Mutations in an antibody Fv directed at a DUF1642 protein

The target is a DUF1642 domain-containing protein from Lactobacillaceae, whose residues appear without a prefix: MNYETKRNVFEGVVETLNVMDGAPDDYCKELIDNYDEALPDNLPVIPEAVGEWIKDAKGRYYEMLEAMTKWTLDQPVFDWIHDNSDTFALAWLDGVWCIEETGEIVKLEDEK

The starting Fv and first baseline has heavy (H:) and light (L:) chains, each numbered sequentially: VH: QVQLLESGAELARPGASVKLSCKASGYDFTHDDNQWVRQRPGQGLEWIGAIDPRSSKTRYSQKFKGKATLTADTSSSTASMQLSSLASEDSAVYYCARGMGGEDYWGQGTSVTVSS VL: DIQMTQSPSSLSASLGGKVTITCKANQDLSYLVAWYQHKPGKGPRLLIYYASKLDSGISSRFSGSGSGRDYSFSISNLEPEDAATYYCLQSNYGTFTFGGGTKLEIK

Predicted structure:
Amino acid sequence: MNYETKRNVFEGVVETLNVMDGAPDDYCKELIDNYDEALPDNLPVIPEAVGEWIKDAKGRYYEMLEAMTKWTLDQPVFDWIHDNSDTFALAWLDGVWCIEETGEIVKLEDEK
Amino acid sequence: QVQLLESGAELARPGASVKLSCKASGYDFTHDDNQWVRQRPGQGLEWIGAIDPRSSKTRYSQKFKGKATLTADTSSSTASMQLSSLASEDSAVYYCARGMGGEDYWGQGTSVTVSS
Amino acid sequence: DIQMTQSPSSLSASLGGKVTITCKANQDLSYLVAWYQHKPGKGPRLLIYYASKLDSGISSRFSGSGSGRDYSFSISNLEPEDAATYYCLQSNYGTFTFGGGTKLEIK
Repeated sequence: MNYETKRNVFEGVVETLNVMDGAPDDYCKELIDNYDEALPDNLPVIPEAVGEWIKDAKGRYYEMLEAMTKWTLDQPVFDWIHDNSDTFALAWLDGVWCIEETGEIVKLEDEK
Repeated sequence: QVQLLESGAELARPGASVKLSCKASGYDFTHDDNQWVRQRPGQGLEWIGAIDPRSSKTRYSQKFKGKATLTADTSSSTASMQLSSLASEDSAVYYCARGMGGEDYWGQGTSVTVSS
Repeated sequence: DIQMTQSPSSLSASLGGKVTITCKANQDLSYLVAWYQHKPGKGPRLLIYYASKLDSGISSRFSGSGSGRDYSFSISNLEPEDAATYYCLQSNYGTFTFGGGTKLEIK
């Protein structure tokens, strides 16, 4: 039995809709686009300062371990990251999070 | 290839100041920190301080606060350290380094000699 | 004030043997410990970072371990080029401290 990604499963459903129900190509593309833009089920919630650090560190091409241990981290940010390391890792890897202070959603741009 | 080229040897009198430089090449100077370390004759390594060229944030060892001042010029990819109020105990080899504690690179060292 | 006590200050060992060097801090370092090799006339060379991670291109004969305030560094299968002075380095929220160093001689 082969494992499929969740996206591949969704693509199969959209293809069935297109082929078997005659859904227009433009509509099927819209469904795929909506899926790709959707938030993850377990959206990480992080402080604004931590989110700003993720942006800065990724812009410097740091690996996650370097980002967690950089000497330039303010103590409150360092403590939060190490007290909430799973949440930090999800935000780092997913590139999307909710800002704890404001409720705003940040989504990093995909690479071209 | 990554290189850190340090300025040449310095001879100074007590009470004077000297400015050491460290020119970086082969990497994006603004994307990594710059650090300074010294070794006095017959002694171990001593960390002096660090600067992040992108934010200009600095940190100093308590021992070197007031002694060392770190700057970075992103247009020339050059980190600098000014040592003030020189005394004989400041005679040492001074190293610059990028990214200490991770994939780091070191300059060749600059000798500073303080004598009357 | 972070203090690092590195032990021993010197040691002598035979080719093919194993040595262990320790560093003890007066505070929890949270694995923020690196180990350096320093030979006369050369700049220091990073061997181990984050207590146990081998730097790129460094032989697996070098290893590091520890947690909290107590950290160890070992060299196995000693080779003549291992003769050097070794330093631990603590790194935390913007301060760095070297241990006093360990001079290793190979017989």

Every effect reflects a model's rating of a predicted interface, so structures and outcomes alike are computed, not measured.

The first design introduces L:K53W in CDR-L2, where the lysine only grazes L65. Predicted binding is essentially unchanged, and the baseline stays. The tryptophan lies against L65 and T69, but the pose shifts, H:H31 changes partners and H:D33 loses its salt bridge to K70, so gains and losses may cancel.

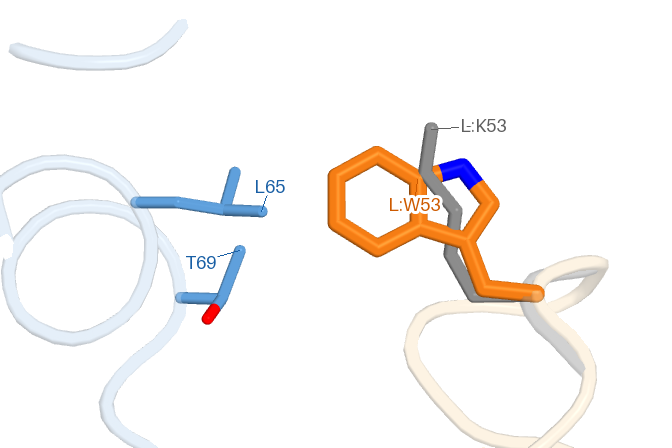
L:K53W beside target L65 and T69, with the old binder laid onto the new pose (old side chain gray, new orange, target blue). Here and below, any dashes link polar atoms that lie close in one sampled model; the description keeps to bonds found in a majority of the models.

L:G94R replaces a CDR-L3 glycine that lightly touches W71. This design is predicted to bind more weakly. It cannot be placed reliably on the target, though a long, charged side chain may simply lack room near W71.

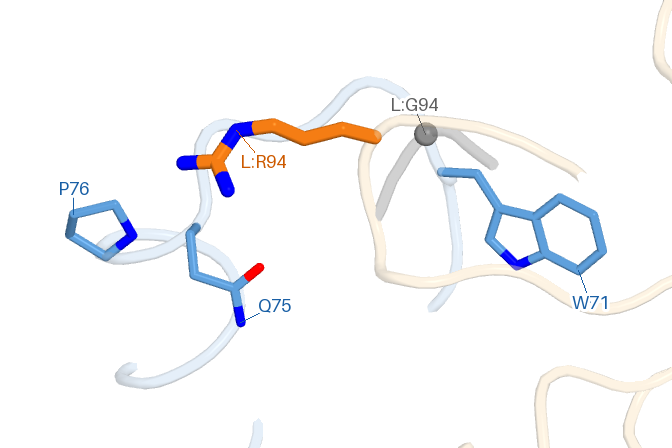
L:G94R with target W71, Q75 and P76.

H:R54K and H:M100Q come together. The CDR-H2 arginine pairs with D56 while resting against the like-charged R60, and the CDR-H3 methionine has no stable partner. The pair is predicted to boost binding and enters the baseline. H:K54 keeps the arginine's contacts, while H:Q100 hydrogen-bonds to the E66 backbone and lies against K70, which gains a salt bridge from H:D52. A richer polar network may explain the gain, but neither mutation can be credited alone.

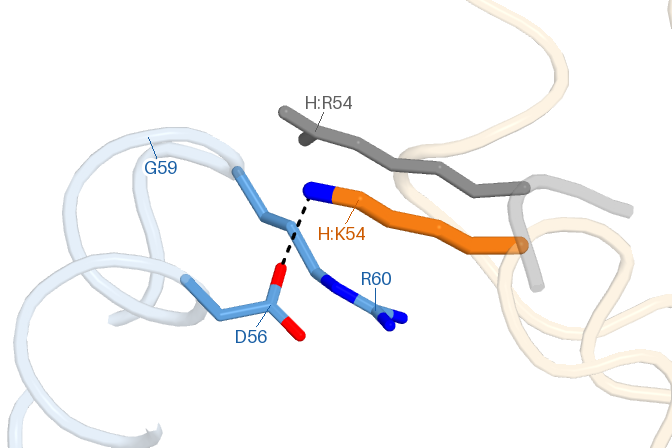
H:R54K with target D56, G59 and R60.

In CDR-H1, H:H31F replaces a histidine that rests on R60 and Y61 and bonds to the G59 backbone, while H:D32G removes an aspartate that brushes Y62. The result is predicted to bind far more weakly, with no dependable pose. Phenylalanine lacks histidine's polar ring atoms and glycine can loosen a loop, so either may contribute.

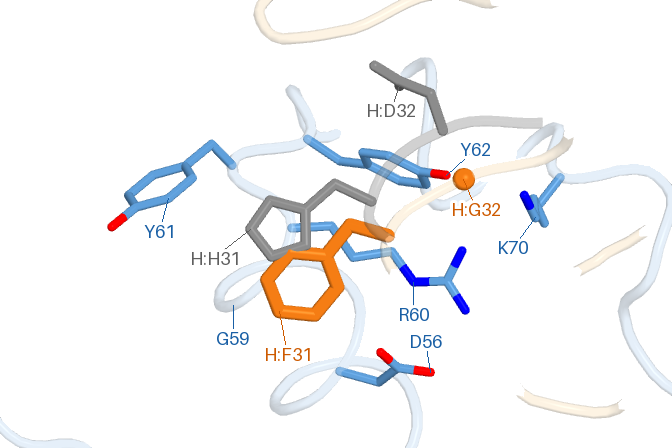
H:H31F and H:D32G laid onto the earlier pose, near target G59, R60, Y61 and Y62.

H:I51V shortens a residue in marginal contact with W71, and H:K54N replaces the lysine paired with D56. Together they are predicted to diminish binding sharply. The new contacts are uncertain, but neutral asparagine cannot keep the salt bridge, which is a plausible cost.

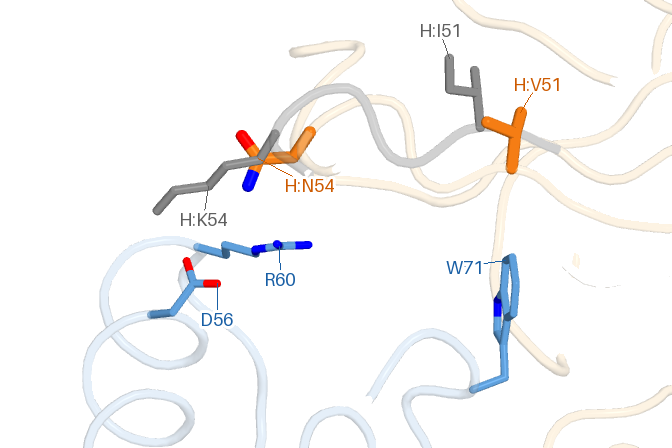
H:K54N and H:I51V with target D56, R60 and W71.

Also in CDR-H2, H:D52Y and H:K57I replace an aspartate that bridges R60 and K70 and a lysine that engages D74 and the T72 backbone. Much weaker binding is predicted, and no reliable arrangement emerges. Losing two charges that complement the target probably matters, as may the bulk of tyrosine.

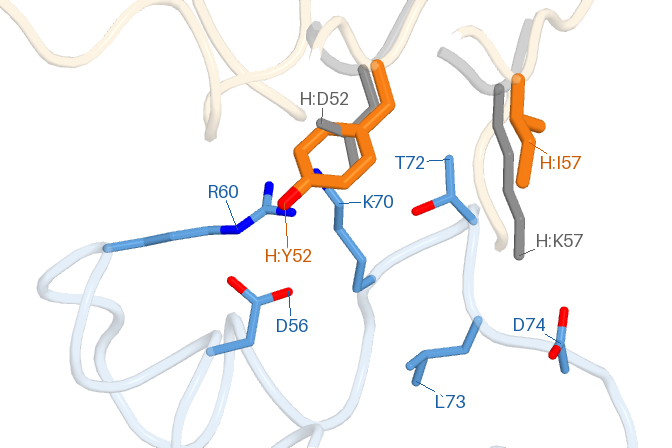
H:D52Y and H:K57I laid onto the earlier pose, near target R60, K70, T72 and D74.

H:A50G removes a CDR-H2 methyl group that sits against W71. This design is predicted to bind more tightly and becomes the baseline. Glycine itself hardly reaches W71, but H:Q35 and the framework residue H:W47 now meet it, and H:R59 settles against T72. The smaller residue seems to let the target's indole ring seat more fully in the binder.

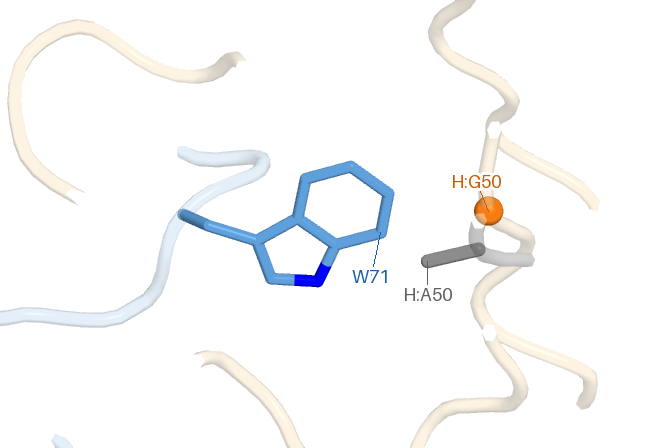
H:A50G beside target W71.

H:I51Y alters the isoleucine skirting W71, and H:R59W replaces a CDR-H2 arginine that lies along W71 and T72 and bonds to the backbone of W71 and L73. The combination is predicted to diminish binding greatly. Its pose is unresolved, but tryptophan is unlikely to reproduce arginine's spread of hydrogen bonds, and two new rings may crowd the site.

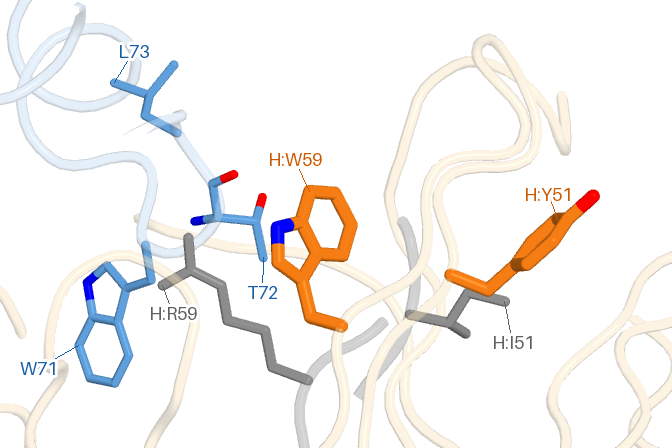
H:R59W and H:I51Y with target W71, T72 and L73.

Another design combines H:K57H, at the partner of D74, with H:Q100D, at the glutamine that touches K70 and bonds to the E66 and W71 backbone. It is predicted to bind far more weakly. The histidine bonds to the T72 backbone but makes no salt bridge, and the aspartate keeps K70 and W71 but loses E66. The missing ion pair and the cost of partly burying a carboxylate are both possible causes.

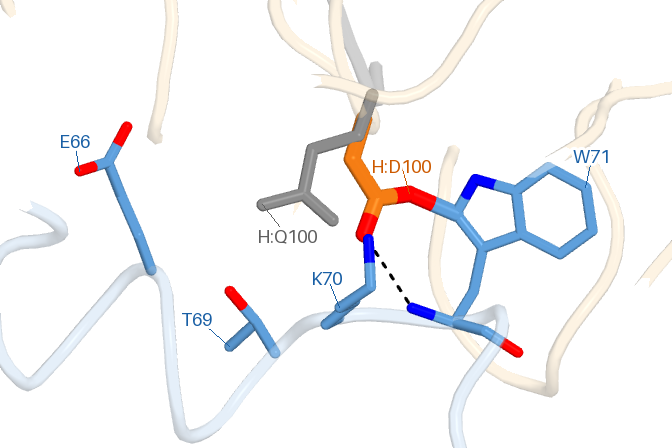
H:Q100D with target E66, T69, K70 and W71.

L:L32Y enlarges a CDR-L1 leucine resting on T69. The mutation is predicted to diminish binding. Tyrosine keeps that contact and adds a hydrogen bond to target H82, so the contacts do not explain the loss.

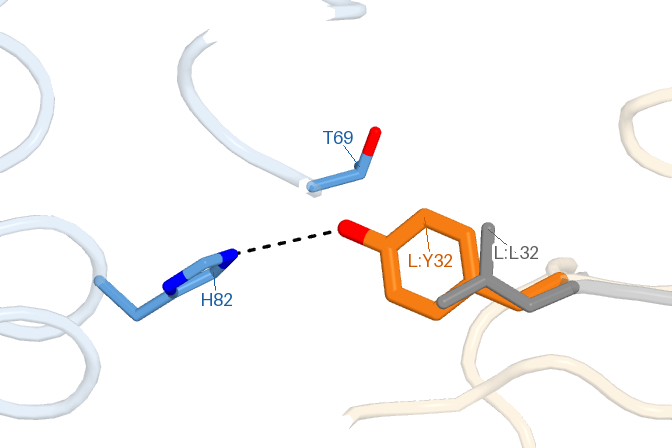
L:L32Y with target T69 and H82.

H:D33N neutralizes the CDR-H1 aspartate that pairs with K70 and hydrogen-bonds to W71, while H:K57G removes the side chain reaching T72 and D74. Predicted binding is much weaker, and the complex has no trustworthy pose. Neither replacement can form a salt bridge, which suggests that at least one of these charges is important.

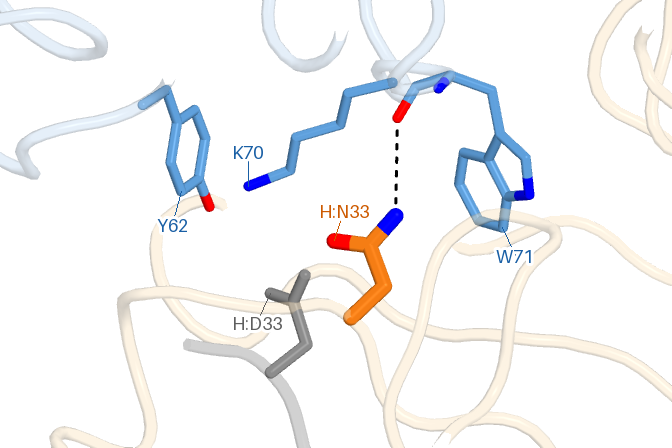
H:D33N with target Y62, K70 and W71.

H:H31D is paired with H:K54N, changing the histidine on R60 and Y61 and the lysine that engages D56. This design is predicted to bind much more weakly. H:D31 only skims R60 and Y62, and H:N54 touches R60 but loses D56. Both designs containing H:K54N fare badly, which hints at a need for positive charge there without isolating it.

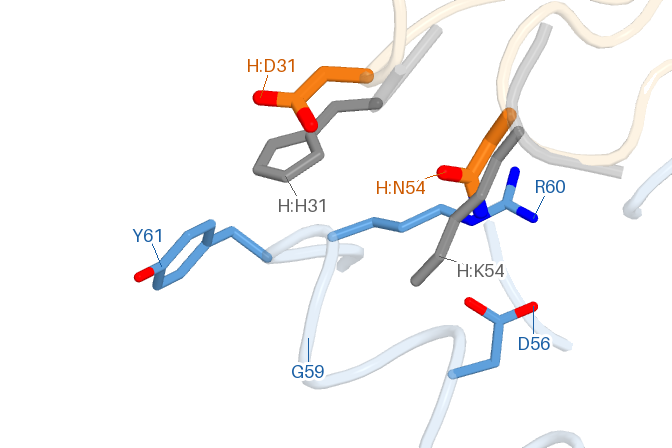
H:H31D and H:K54N with target D56, G59, R60 and Y61.

H:Q100M restores methionine where glutamine bonds to the E66 and W71 backbone, and L:L32Y again replaces the leucine on T69. The two are predicted to diminish binding severely. Methionine finds no lasting contact and H:W47 loses W71, while tyrosine touches T69 and bonds to target H82. The drop exceeds that for L:L32Y alone, perhaps because W71 is less well enclosed.

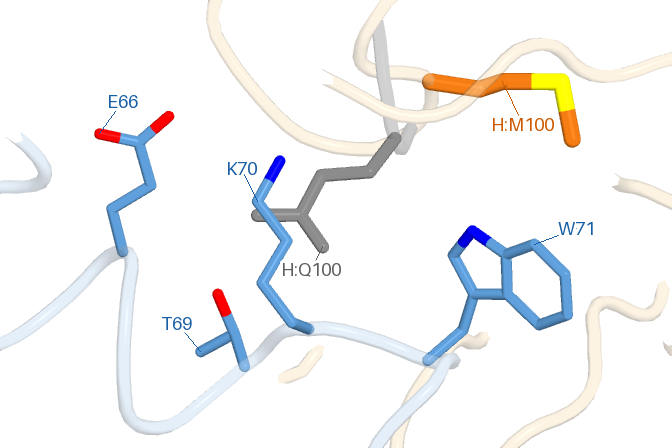
H:Q100M with target E66, T69, K70 and W71.

H:T30A trims a CDR-H1 threonine at the fringe of R60. Predicted binding holds steady, and the mutation is not kept. Alanine makes the same glancing contact, suggesting that this side chain contributes little.

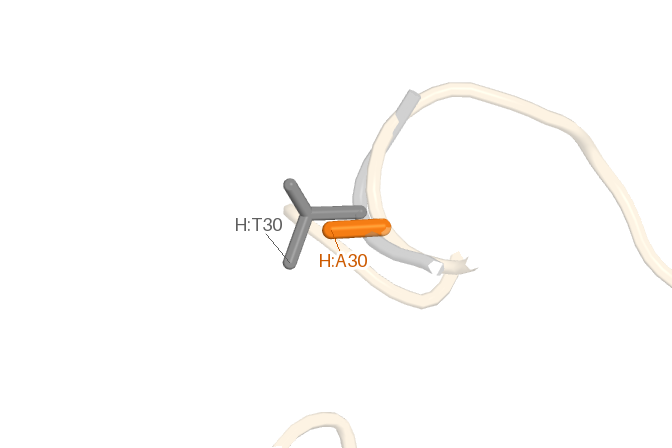
H:T30A, with no target residue near enough to be drawn.

H:Q100M on its own removes the glutamine's contacts with E66, K70 and W71. The design is predicted to bind about as tightly as the baseline, which retains glutamine. Methionine again has no stable partner, and K70 trades H:D33 and H:D52 for H:D32, while H:R59 gains a salt bridge to D74. This rearrangement may compensate, so glutamine appears dispensable here, although its loss is costly alongside L:L32Y.

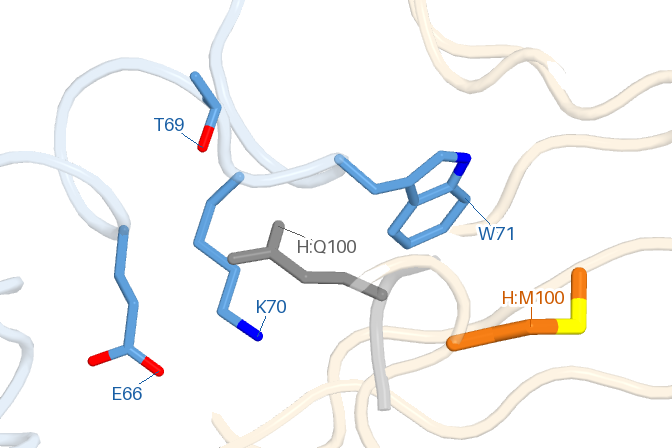
H:Q100M near target E66, T69, K70 and W71.

H:H31R replaces the histidine lying on R60 and Y61, and L:S30R replaces a CDR-L1 serine with no consistent contact. The pair is predicted to boost binding and is carried forward. H:R31 forms a salt bridge with E66, rests on Y62 and bonds to the Y61 backbone. L:R30 reaches target H82, and L:Y93 gains hydrogen bonds to the L73 and Q75 backbone. Arginine's reach and charge plausibly help, although the two contributions cannot be separated.

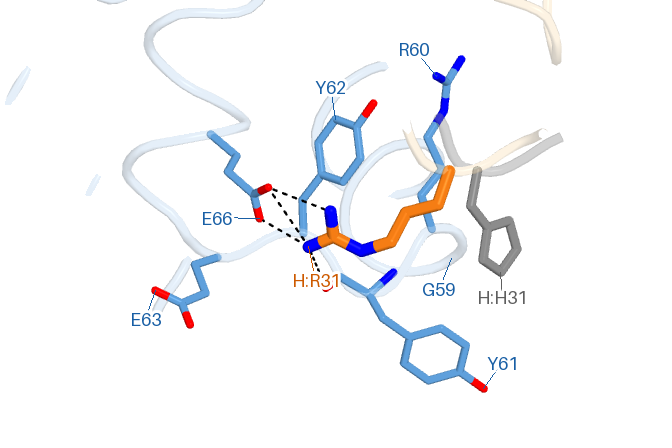
H:H31R with target R60, Y61, Y62 and E66.

H:G50S adds a side chain where glycine scarcely meets W71, and H:R59S shortens the arginine bonded to the backbone of W71, T72 and L73. This design is predicted to bind far more weakly. Both serines touch W71, but the arginine's hydrogen bonds disappear, as do those from H:Q100 to the target backbone, and H:Q35 loses W71. Refilling the space beside the indole and releasing its loop may both contribute.

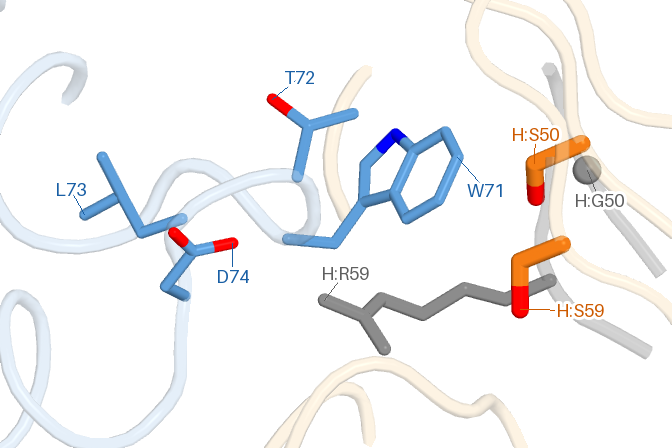
H:R59S and H:G50S with target W71, T72, L73 and D74.

The best design overall carries H:H31R, H:A50G, H:R54K, H:M100Q and L:S30R. It is predicted to bind far more tightly than the starting Fv, and its interface is modelled with moderate confidence.

Its sequence is: VH: QVQLLESGAELARPGASVKLSCKASGYDFTRDDNQWVRQRPGQGLEWIGGIDPKSSKTRYSQKFKGKATLTADTSSSTASMQLSSLASEDSAVYYCARGQGGEDYWGQGTSVTVSS VL: DIQMTQSPSSLSASLGGKVTITCKANQDLRYLVAWYQHKPGKGPRLLIYYASKLDSGISSRFSGSGSGRDYSFSISNLEPEDAATYYCLQSNYGTFTFGGGTKLEIK

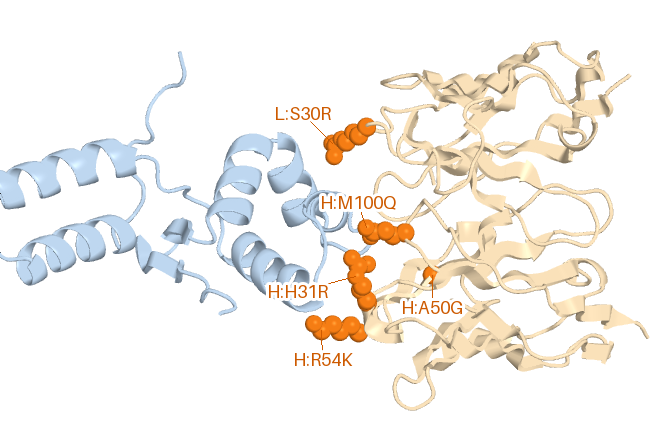
The final complex, with the target pale blue, the binder pale orange and side chains that differ from the start as orange spheres.

The predictions favor a binder that encloses target W71 with H:D33, H:Q35, H:W47, H:R59, H:Q100 and L:F96 while leaving it room. Single mutations support glycine over alanine at H:50 and over arginine at L:94. Around this site, the favored side chains are charged or polar: aspartates at H:33 and H:52 facing K70 and, for the latter, R60; lysine at H:54 for D56; arginine at H:31 for E66; lysine at H:57 near T72 and D74; and arginine at H:59 for the backbone of the W71 loop. These preferences come from paired mutations and are less certain individually. On the light chain, L:R30, L:L32, L:Y50 and L:Y93 extend the interface over the neighboring helices.

The predictions disfavor stripping charges from CDR-H1 and CDR-H2, adding bulk around W71, and placing tyrosine at L:32, and they cast doubt on aspartate at H:31 or H:100. An added contact does not by itself ensure tighter predicted binding, whereas a smaller side chain can help if it lets its neighbors reach the target.